Scientist: The target is the Mu-like prophage FluMu protein gp41 from Thalassospira, possibly one domain of it: MDPLILDDGMKIGDKVYTRLTLAALDAGGAIDAAVAGEQVRFAPDGSPVIVNSPITVSLERSRRQIKHLETTDGETMQGPVQISDLRKMSERDYRKLVERCDLIDGLYLQRESGSGGRDETGAGANPDGTGT

The starting design is a 77-residue minibinder: SDELELTQLDDPNVFEVRYDGEVYIVIVEVDGDFEVEIDLHPEDPNIRPSREEKIELAIAVKAELEERGILDRLERQ

Modelled complex:
């Protein structure tokens, strides 16, 4: 997968990273991100509850999917990044990151579903299309 | 307890918290369906706090923010 090129860049420390190398998560990374989506909320009576936050899961996935970052000058760092780093991105760069992470996840699922059957045999769908 | 160190970052809703030897990026919201929302993100993504540890830390963070008057300021924003 080609690197993601950011328009405004991700500021980490005194540097601005513009080229992100992204990868799919392994099962461990996916599980860790899902567990991280369980977060604390305080009800009006002050009692704590655990909720699942799909947005938080998505952020925790994305920060792990960033494996390598480069500045325009070729300086590098390894991922993952911090949630605070993601929050500082421009909206347009954040949208590019989300879209690329979704693409990577979709390609992974497409590869898994396609491995059991070839696309040229896609006419196997039986139209038992009995309307009710 | 005495182990909590909390520093507000550039974003007024975001904090760096050191608790029991670990560092967390913590995001606090006071709007929405709940009184307070506290999102805990270990700086080291390999740290896996249990539900009980998350609750314990969230309670400590909320108490510290209340004590410093920060929670009231966030609520007015």
């Amino acid at each position: 997968m080609d690197p993601l090129i950011l328009d405004d860049g991700m500021k980490i420390g005194d540097k601005v990273y513009t080229r992100l190398t992204l990868a799919a998560l392994d099962a461990g990374g996916a599980i860790d991100a899902a567990v991280a989506g369980e977060q604390v909320r305080f009800a009006p009576d002050g009692s704590p509850v655990i909720v699942n936050s799909p947005i938080t899961v998505s952020l925790e996935r994305s920060r792990r999917q960033i494996k390598h970052l480069e500045t325009t000058d070729g300086e590098t760092m390894q991922g993952p990044v911090q949630i605070s780093d993601l929050r500082k991105m421009s909206e347009r760069d954040y949208r590019k990151l989300v879209e690329r992470c979704d693409l990577i996840d979709g390609l992974y699922l497409q590869r898994e579903s396609g491995s059991g059957g070839r696309d040229e045999t896609g006419a196997g769908a039986n139209p038992d299309g009995t309307g009710t | 307890s005495d182990e909590l160190e909390l520093t507000q970052l550039d974003d007024p809703n975001v904090f760096e918290v050191r608790y029991d030897g670990e560092v967390y990026i913590v995001i606090v919201e006071v709007d929405g369906d709940f009184e307070v929302e506290i999102d805990l993100h270990p700086e080291d993504p390999n740290i896996r706090p249990s539900r009980e540890e998350k609750i314990e830390l969230a309670i400590a963070v909320k108490a510290e923010l209340e004590e410093r008057g920060i929670l009231d300021r966030l609520e007015r924003q």

How does it sit?

Colleague: Every structure and outcome here is computed, not measured. The binder's fourth strand pairs with the target strand carrying Val40 and Phe42, and its helix covers those residues, Pro48 and Ile50. Binder residues 41 to 45 reach target Glu60, Arg63, Arg64 and Gln82, while binder Asp11, Val14 and Ile27 meet target Arg87.

Scientist: What does E29L+E43K+A58E do?

Colleague: It is strongly disfavored by the calculation, and no reliable binding mode emerges. Binder Glu29 originally grazes target Arg87, Glu43 touches target Gln82, and Ala58 lies against target Val40 and Phe42. A charge on that hydrophobic patch could be costly, but the mutations can't be separated.

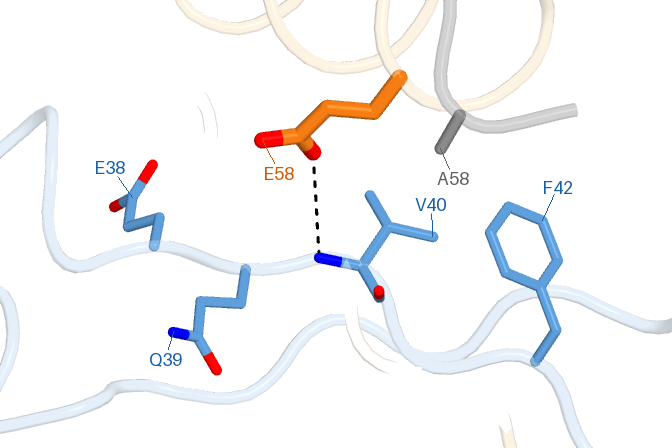
A58E beside target Val40 and Phe42, with the old side chain gray, the new one orange and target residues blue. Each close-up shows one of several predicted models, with close polar atoms joined by dashes; the text goes by what most predictions agree on, which may be fewer bonds.

Scientist: And K54Y?

Colleague: It is a far poorer predicted binder than the incumbent, still the starting design. Binder Lys54 hydrogen-bonds to the backbone of target Val35 and Glu38, whereas tyrosine only brushes that region. The flexible, charged lysine probably reaches carbonyls that a rigid ring cannot.

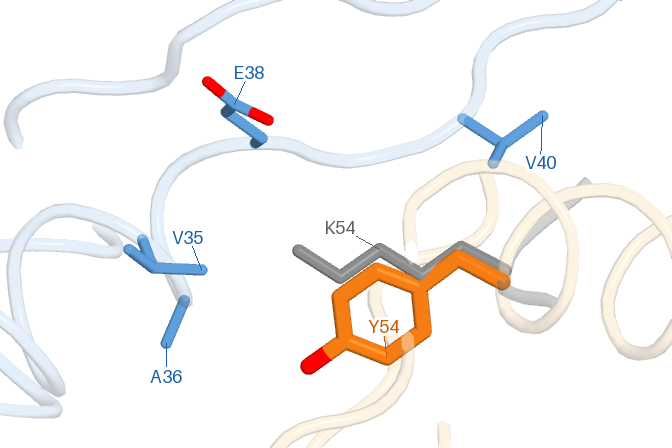
K54Y with target Val35, Ala36, Glu38 and Val40.

Scientist: What about D11P+L40D+K54G?

Colleague: That is predicted to destabilize the complex severely, leaving its arrangement uncertain. Proline cannot make binder Asp11's salt bridge to target Arg87, and glycine cannot supply Lys54's side-chain hydrogen bonds. Aspartate also puts a charge at binder Leu40, whose backbone bonds to target Gln39. Any of these could matter.

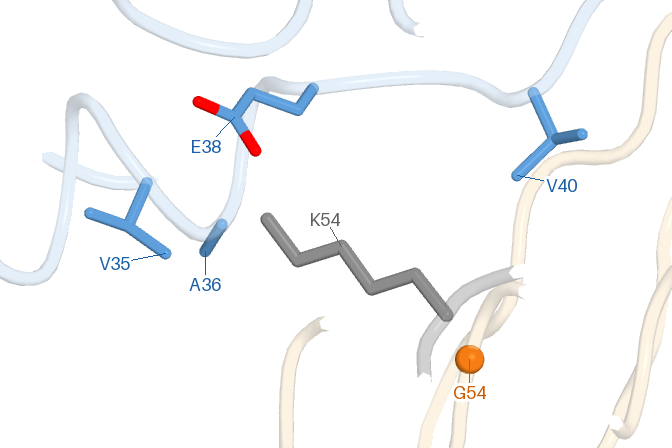
K54G with target Val35, Ala36, Glu38 and Val40.

Scientist: How does K62M fare?

Colleague: The calculation disfavors it. Methionine rests on target Phe42 just as lysine does, but binder Phe34 shifts from target Arg41 and Phe42 to Pro44, and binder Glu35 loses its backbone bond to Phe42. The contacts at position 62 itself don't explain the result.

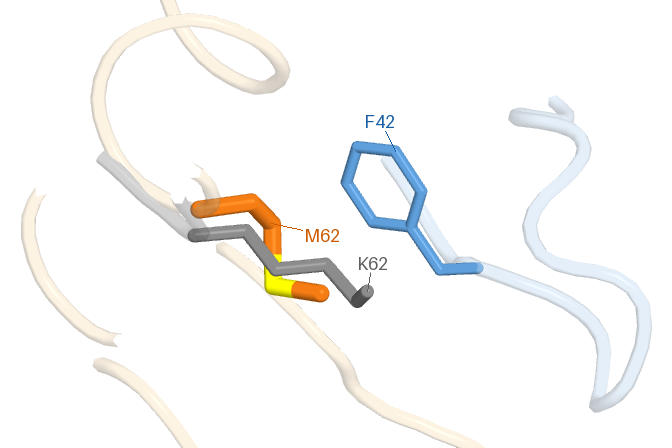
K62M beside target Phe42.

Scientist: And D11W+V14Y+E35I?

Colleague: It is a poorer predicted binder. The new tryptophan and tyrosine both contact target Ser84 and Arg87, and the tyrosine hydrogen-bonds to that arginine. However, binder Asp11's salt bridge goes, and Ile35 touches target Phe42 without the old backbone bond. The added bulk apparently doesn't repay the losses.

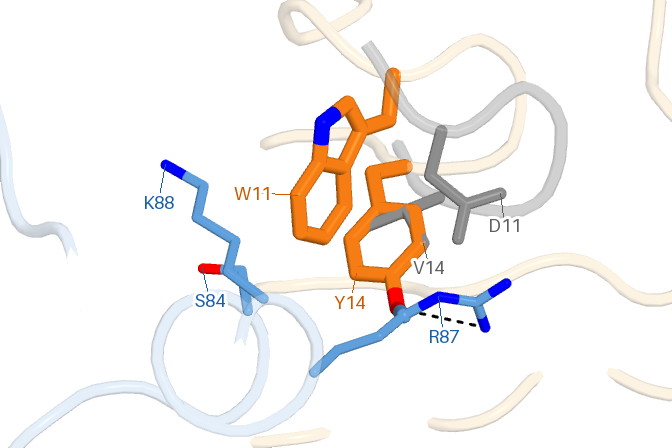
V14Y and D11W with target Ser84, Arg87 and Lys88.

Scientist: What happens with F34V+E43G+R51A?

Colleague: It is predicted to destabilize the complex. Binder residue 34 leaves target Arg41 and Phe42 for Pro44, and Gly43 keeps only the backbone bond to target Gln82. Ala51 still touches target Ile50 but lacks the arginine's salt bridge to target Glu38. Each side chain shrinks, so the cost may be shared.

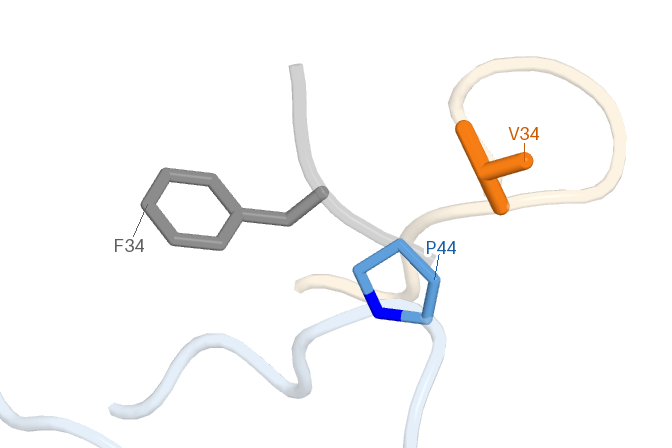
F34V near target Pro44, with the old binder laid onto the new pose.

Scientist: And V14K by itself?

Colleague: It is heavily disfavored by the calculation. Binder Val14 sits against target Arg87, while lysine merely skims target Ser84, and binder Asp11's salt bridge to Arg87 disappears. A positive charge beside that arginine probably repels it and may compete for the aspartate.

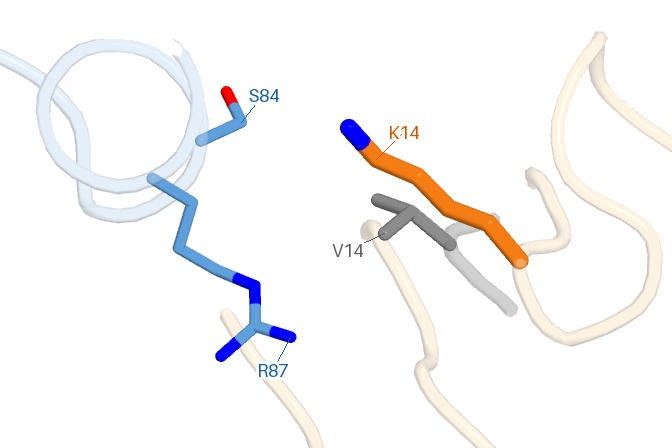
V14K with target Ser84 and Arg87.

Scientist: What of A58S+I59V+K62F?

Colleague: This design is a much poorer predicted binder. The new residues all still touch target Phe42, but binder Phe34 and Val36 lose their side-chain contact with it. The fit around that ring may be sensitive to shape and polarity, though no single mutation can be blamed.

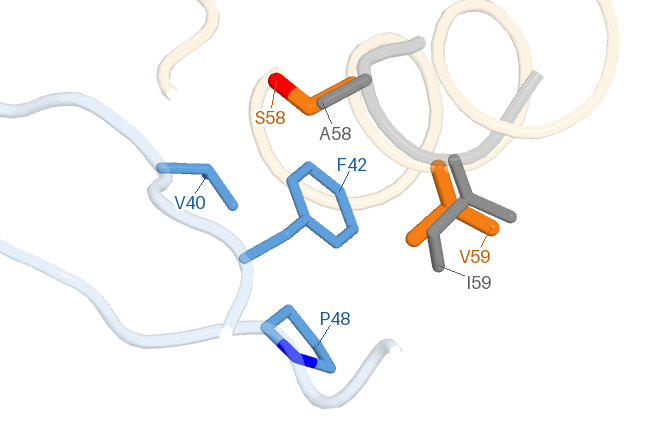
A58S and I59V with target Val40, Phe42 and Pro48.

Scientist: How about R51H+K54Y+A58I?

Colleague: It is predicted to destabilize the complex greatly, with no dependable placement of the binder. K54Y is already costly alone. Histidine is also a shorter, mostly neutral substitute for binder Arg51 opposite target Glu38, and isoleucine may crowd target Val40 and Phe42.

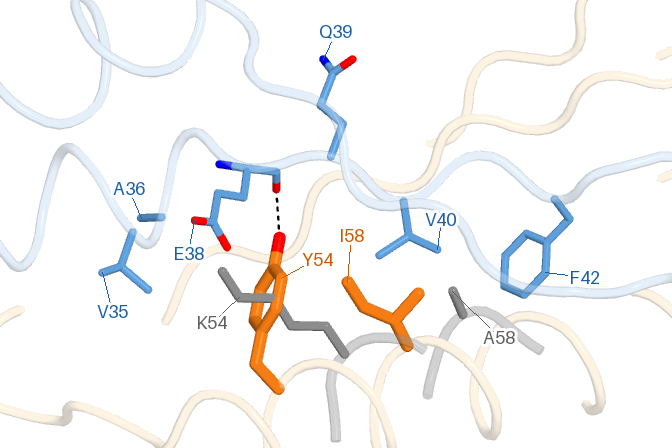
K54Y and A58I with target Val35, Glu38, Val40 and Phe42.

Scientist: And I27L+E35F+E43Q?

Colleague: The calculation disfavors that design. Binder Leu27 keeps target Arg87 and adds Ile83, and Gln43 preserves the contacts with target Gln82. Binder Phe35 leans on target Arg41 without the old backbone bond to Phe42, and its neighbors Phe34 and Val36 lose side-chain contact with that ring. The disturbed strand is a plausible cause, but it isn't isolated.

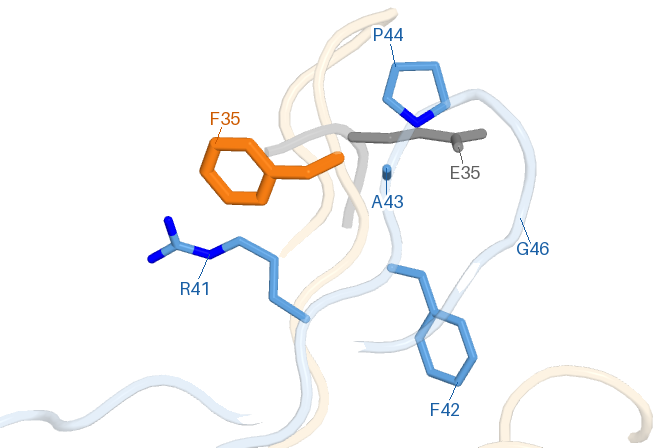
E35F with target Arg41, Phe42 and Pro44.

Scientist: What does V36W+L40T+R51Y give?

Colleague: A far poorer predicted binder. Binder Trp36 retains valine's contacts with target Phe42, but Thr40 loses the backbone bond to target Gln39. Tyr51 stays on target Ile50 without the salt bridge to Glu38. Those polar losses may outweigh a new bridge from binder Glu29 to target Arg87.

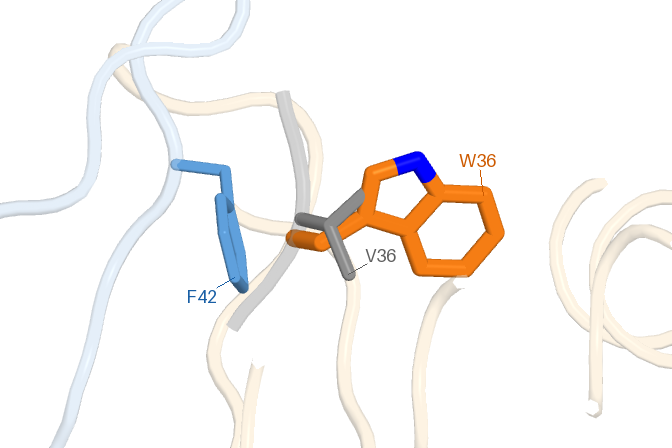
V36W beside target Phe42.

Scientist: And E37T+D39S+E43H?

Colleague: It is favored by the calculation and becomes the incumbent. Binder residues 37 and 39 give up their salt bridges to target Arg41; the threonine now touches target Gln39 and the serine hydrogen-bonds to it. Binder His43 keeps the contacts with target Gln82, and binder Ile55 gains target Val40. Shedding negative charge may suit this acidic target, but no one mutation earns the credit. Binder Phe34 and Glu35 lose their hold on target Phe42 here too, so that loss alone need not be harmful.

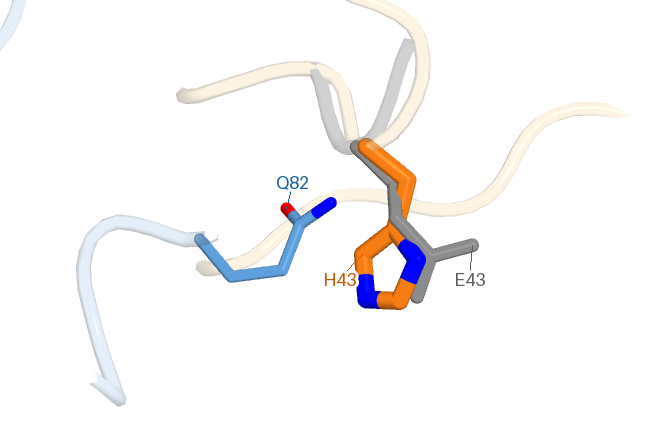
E43H beside target Gln82.

Scientist: On that background, what does I25D do?

Colleague: It is predicted to stabilize the complex and is carried forward in the new incumbent. Binder Ile25 hardly reaches target Gln82 and Ser84, whereas aspartate hydrogen-bonds to the backbone of target Ile83 and Ser84 and to the serine side chain. These residues begin a helix, where free amide groups welcome a carboxylate, so it probably acts as a cap. Binder Lys54 loses its bond to target Glu38 but keeps Val35.

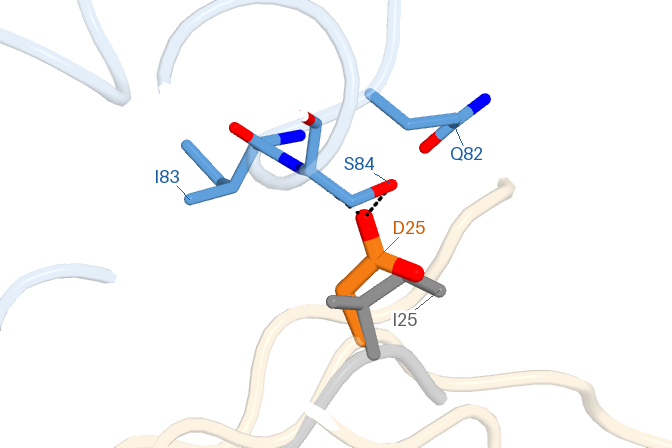
I25D with target Gln82, Ile83 and Ser84.

Scientist: And I27V?

Colleague: It is about as good a predicted binder as the incumbent, which stays. Valine lies against target Arg87 as isoleucine does, so the extra methyl group seems dispensable.

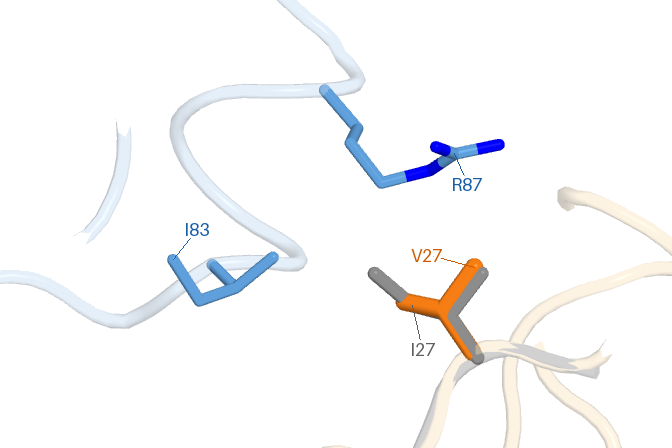
I27V with target Ile83 and Arg87.

Scientist: What about K54E+I55M+K62M?

Colleague: That is disfavored by the calculation. Binder Glu54 loses the bond to target Val35 and brings like charge near target Glu38. Met55 trades target Val40 for Val49, and Met62 stays on target Phe42. Repulsion is a likely contributor, though K62M is also unfavorable alone in the starting design.

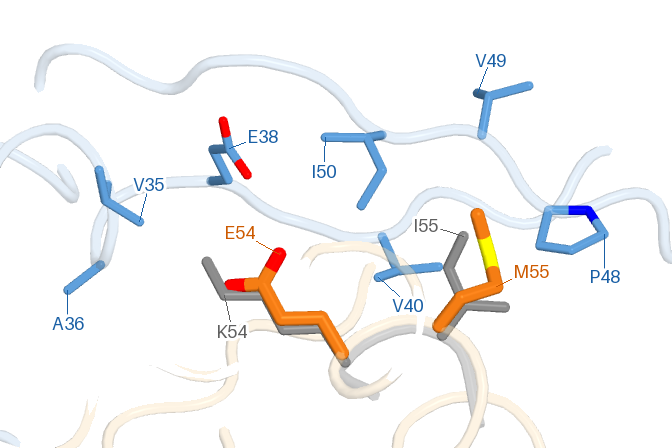
I55M and K54E with target Val35, Glu38, Val40, Pro48, Val49 and Ile50.

Scientist: How does R48I compare?

Colleague: Predicted stability is essentially unchanged, so the incumbent stands. Binder Arg48's salt bridge to target Asp32 goes, but isoleucine touches both Asp32 and Val35, and binder Lys54 regains target Glu38. These gains may offset the lost charge pair.

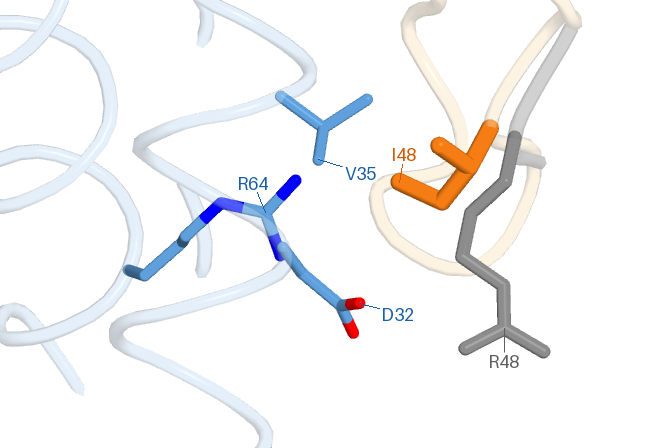
R48I with target Asp32, Val35 and Arg64.

Scientist: And D11E?

Colleague: The calculation is indifferent, and the mutation isn't kept. Glutamate preserves the salt bridge to target Arg87 and lies against it, while binder Asp10 gains a bridge to target Lys88. Either acid appears to serve, and the extra contacts bring no clear benefit.

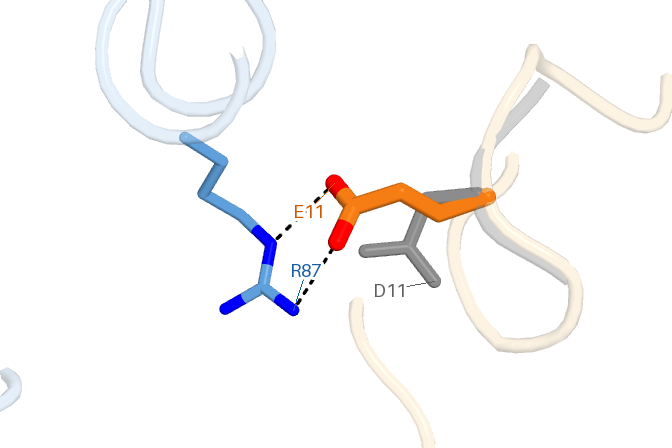
D11E beside target Arg87.

Scientist: Which design is best overall?

Colleague: The one carrying I25D+E37T+D39S+E43H, a far better predicted binder than the start, with a confidently modelled interface: SDELELTQLDDPNVFEVRYDGEVYDVIVEVDGDFEVTISLHPHDPNIRPSREEKIELAIAVKAELEERGILDRLERQ

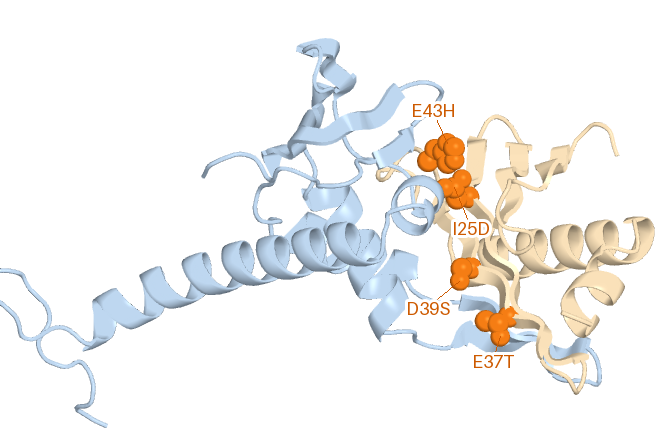
The final complex, with the target pale blue, the binder pale orange and side chains that differ from the start as orange spheres.

Scientist: So what does this target want from a binder?

Colleague: The predictions favor a strand paired with target Val40 and Phe42 through binder Val36 and Ile38, covered by Ile55, Ala58, Ile59 and Lys62. They favor keeping binder His41 against target Glu60, with the following loop's backbone bonded to target Arg63, Arg64 and Gln82. Binder Thr37, Ser39 and His43 are favored as a set.

The clearest single gain is aspartate at binder position 25, facing the helix start at target Ile83 and Ser84. Around target Arg87, the predictions favor an acid at binder position 11 and compact hydrophobic residues at 14 and 27. Near target Val35 and Glu38, they favor binder Lys54 and, less certainly, Arg51, while position 48 accepts arginine or isoleucine.

They argue against lysine at binder position 14, tyrosine at 54 and methionine at 62. Replacing Ala58 or putting an acid at 54 also looks unfavorable, though that evidence comes only from combined mutations.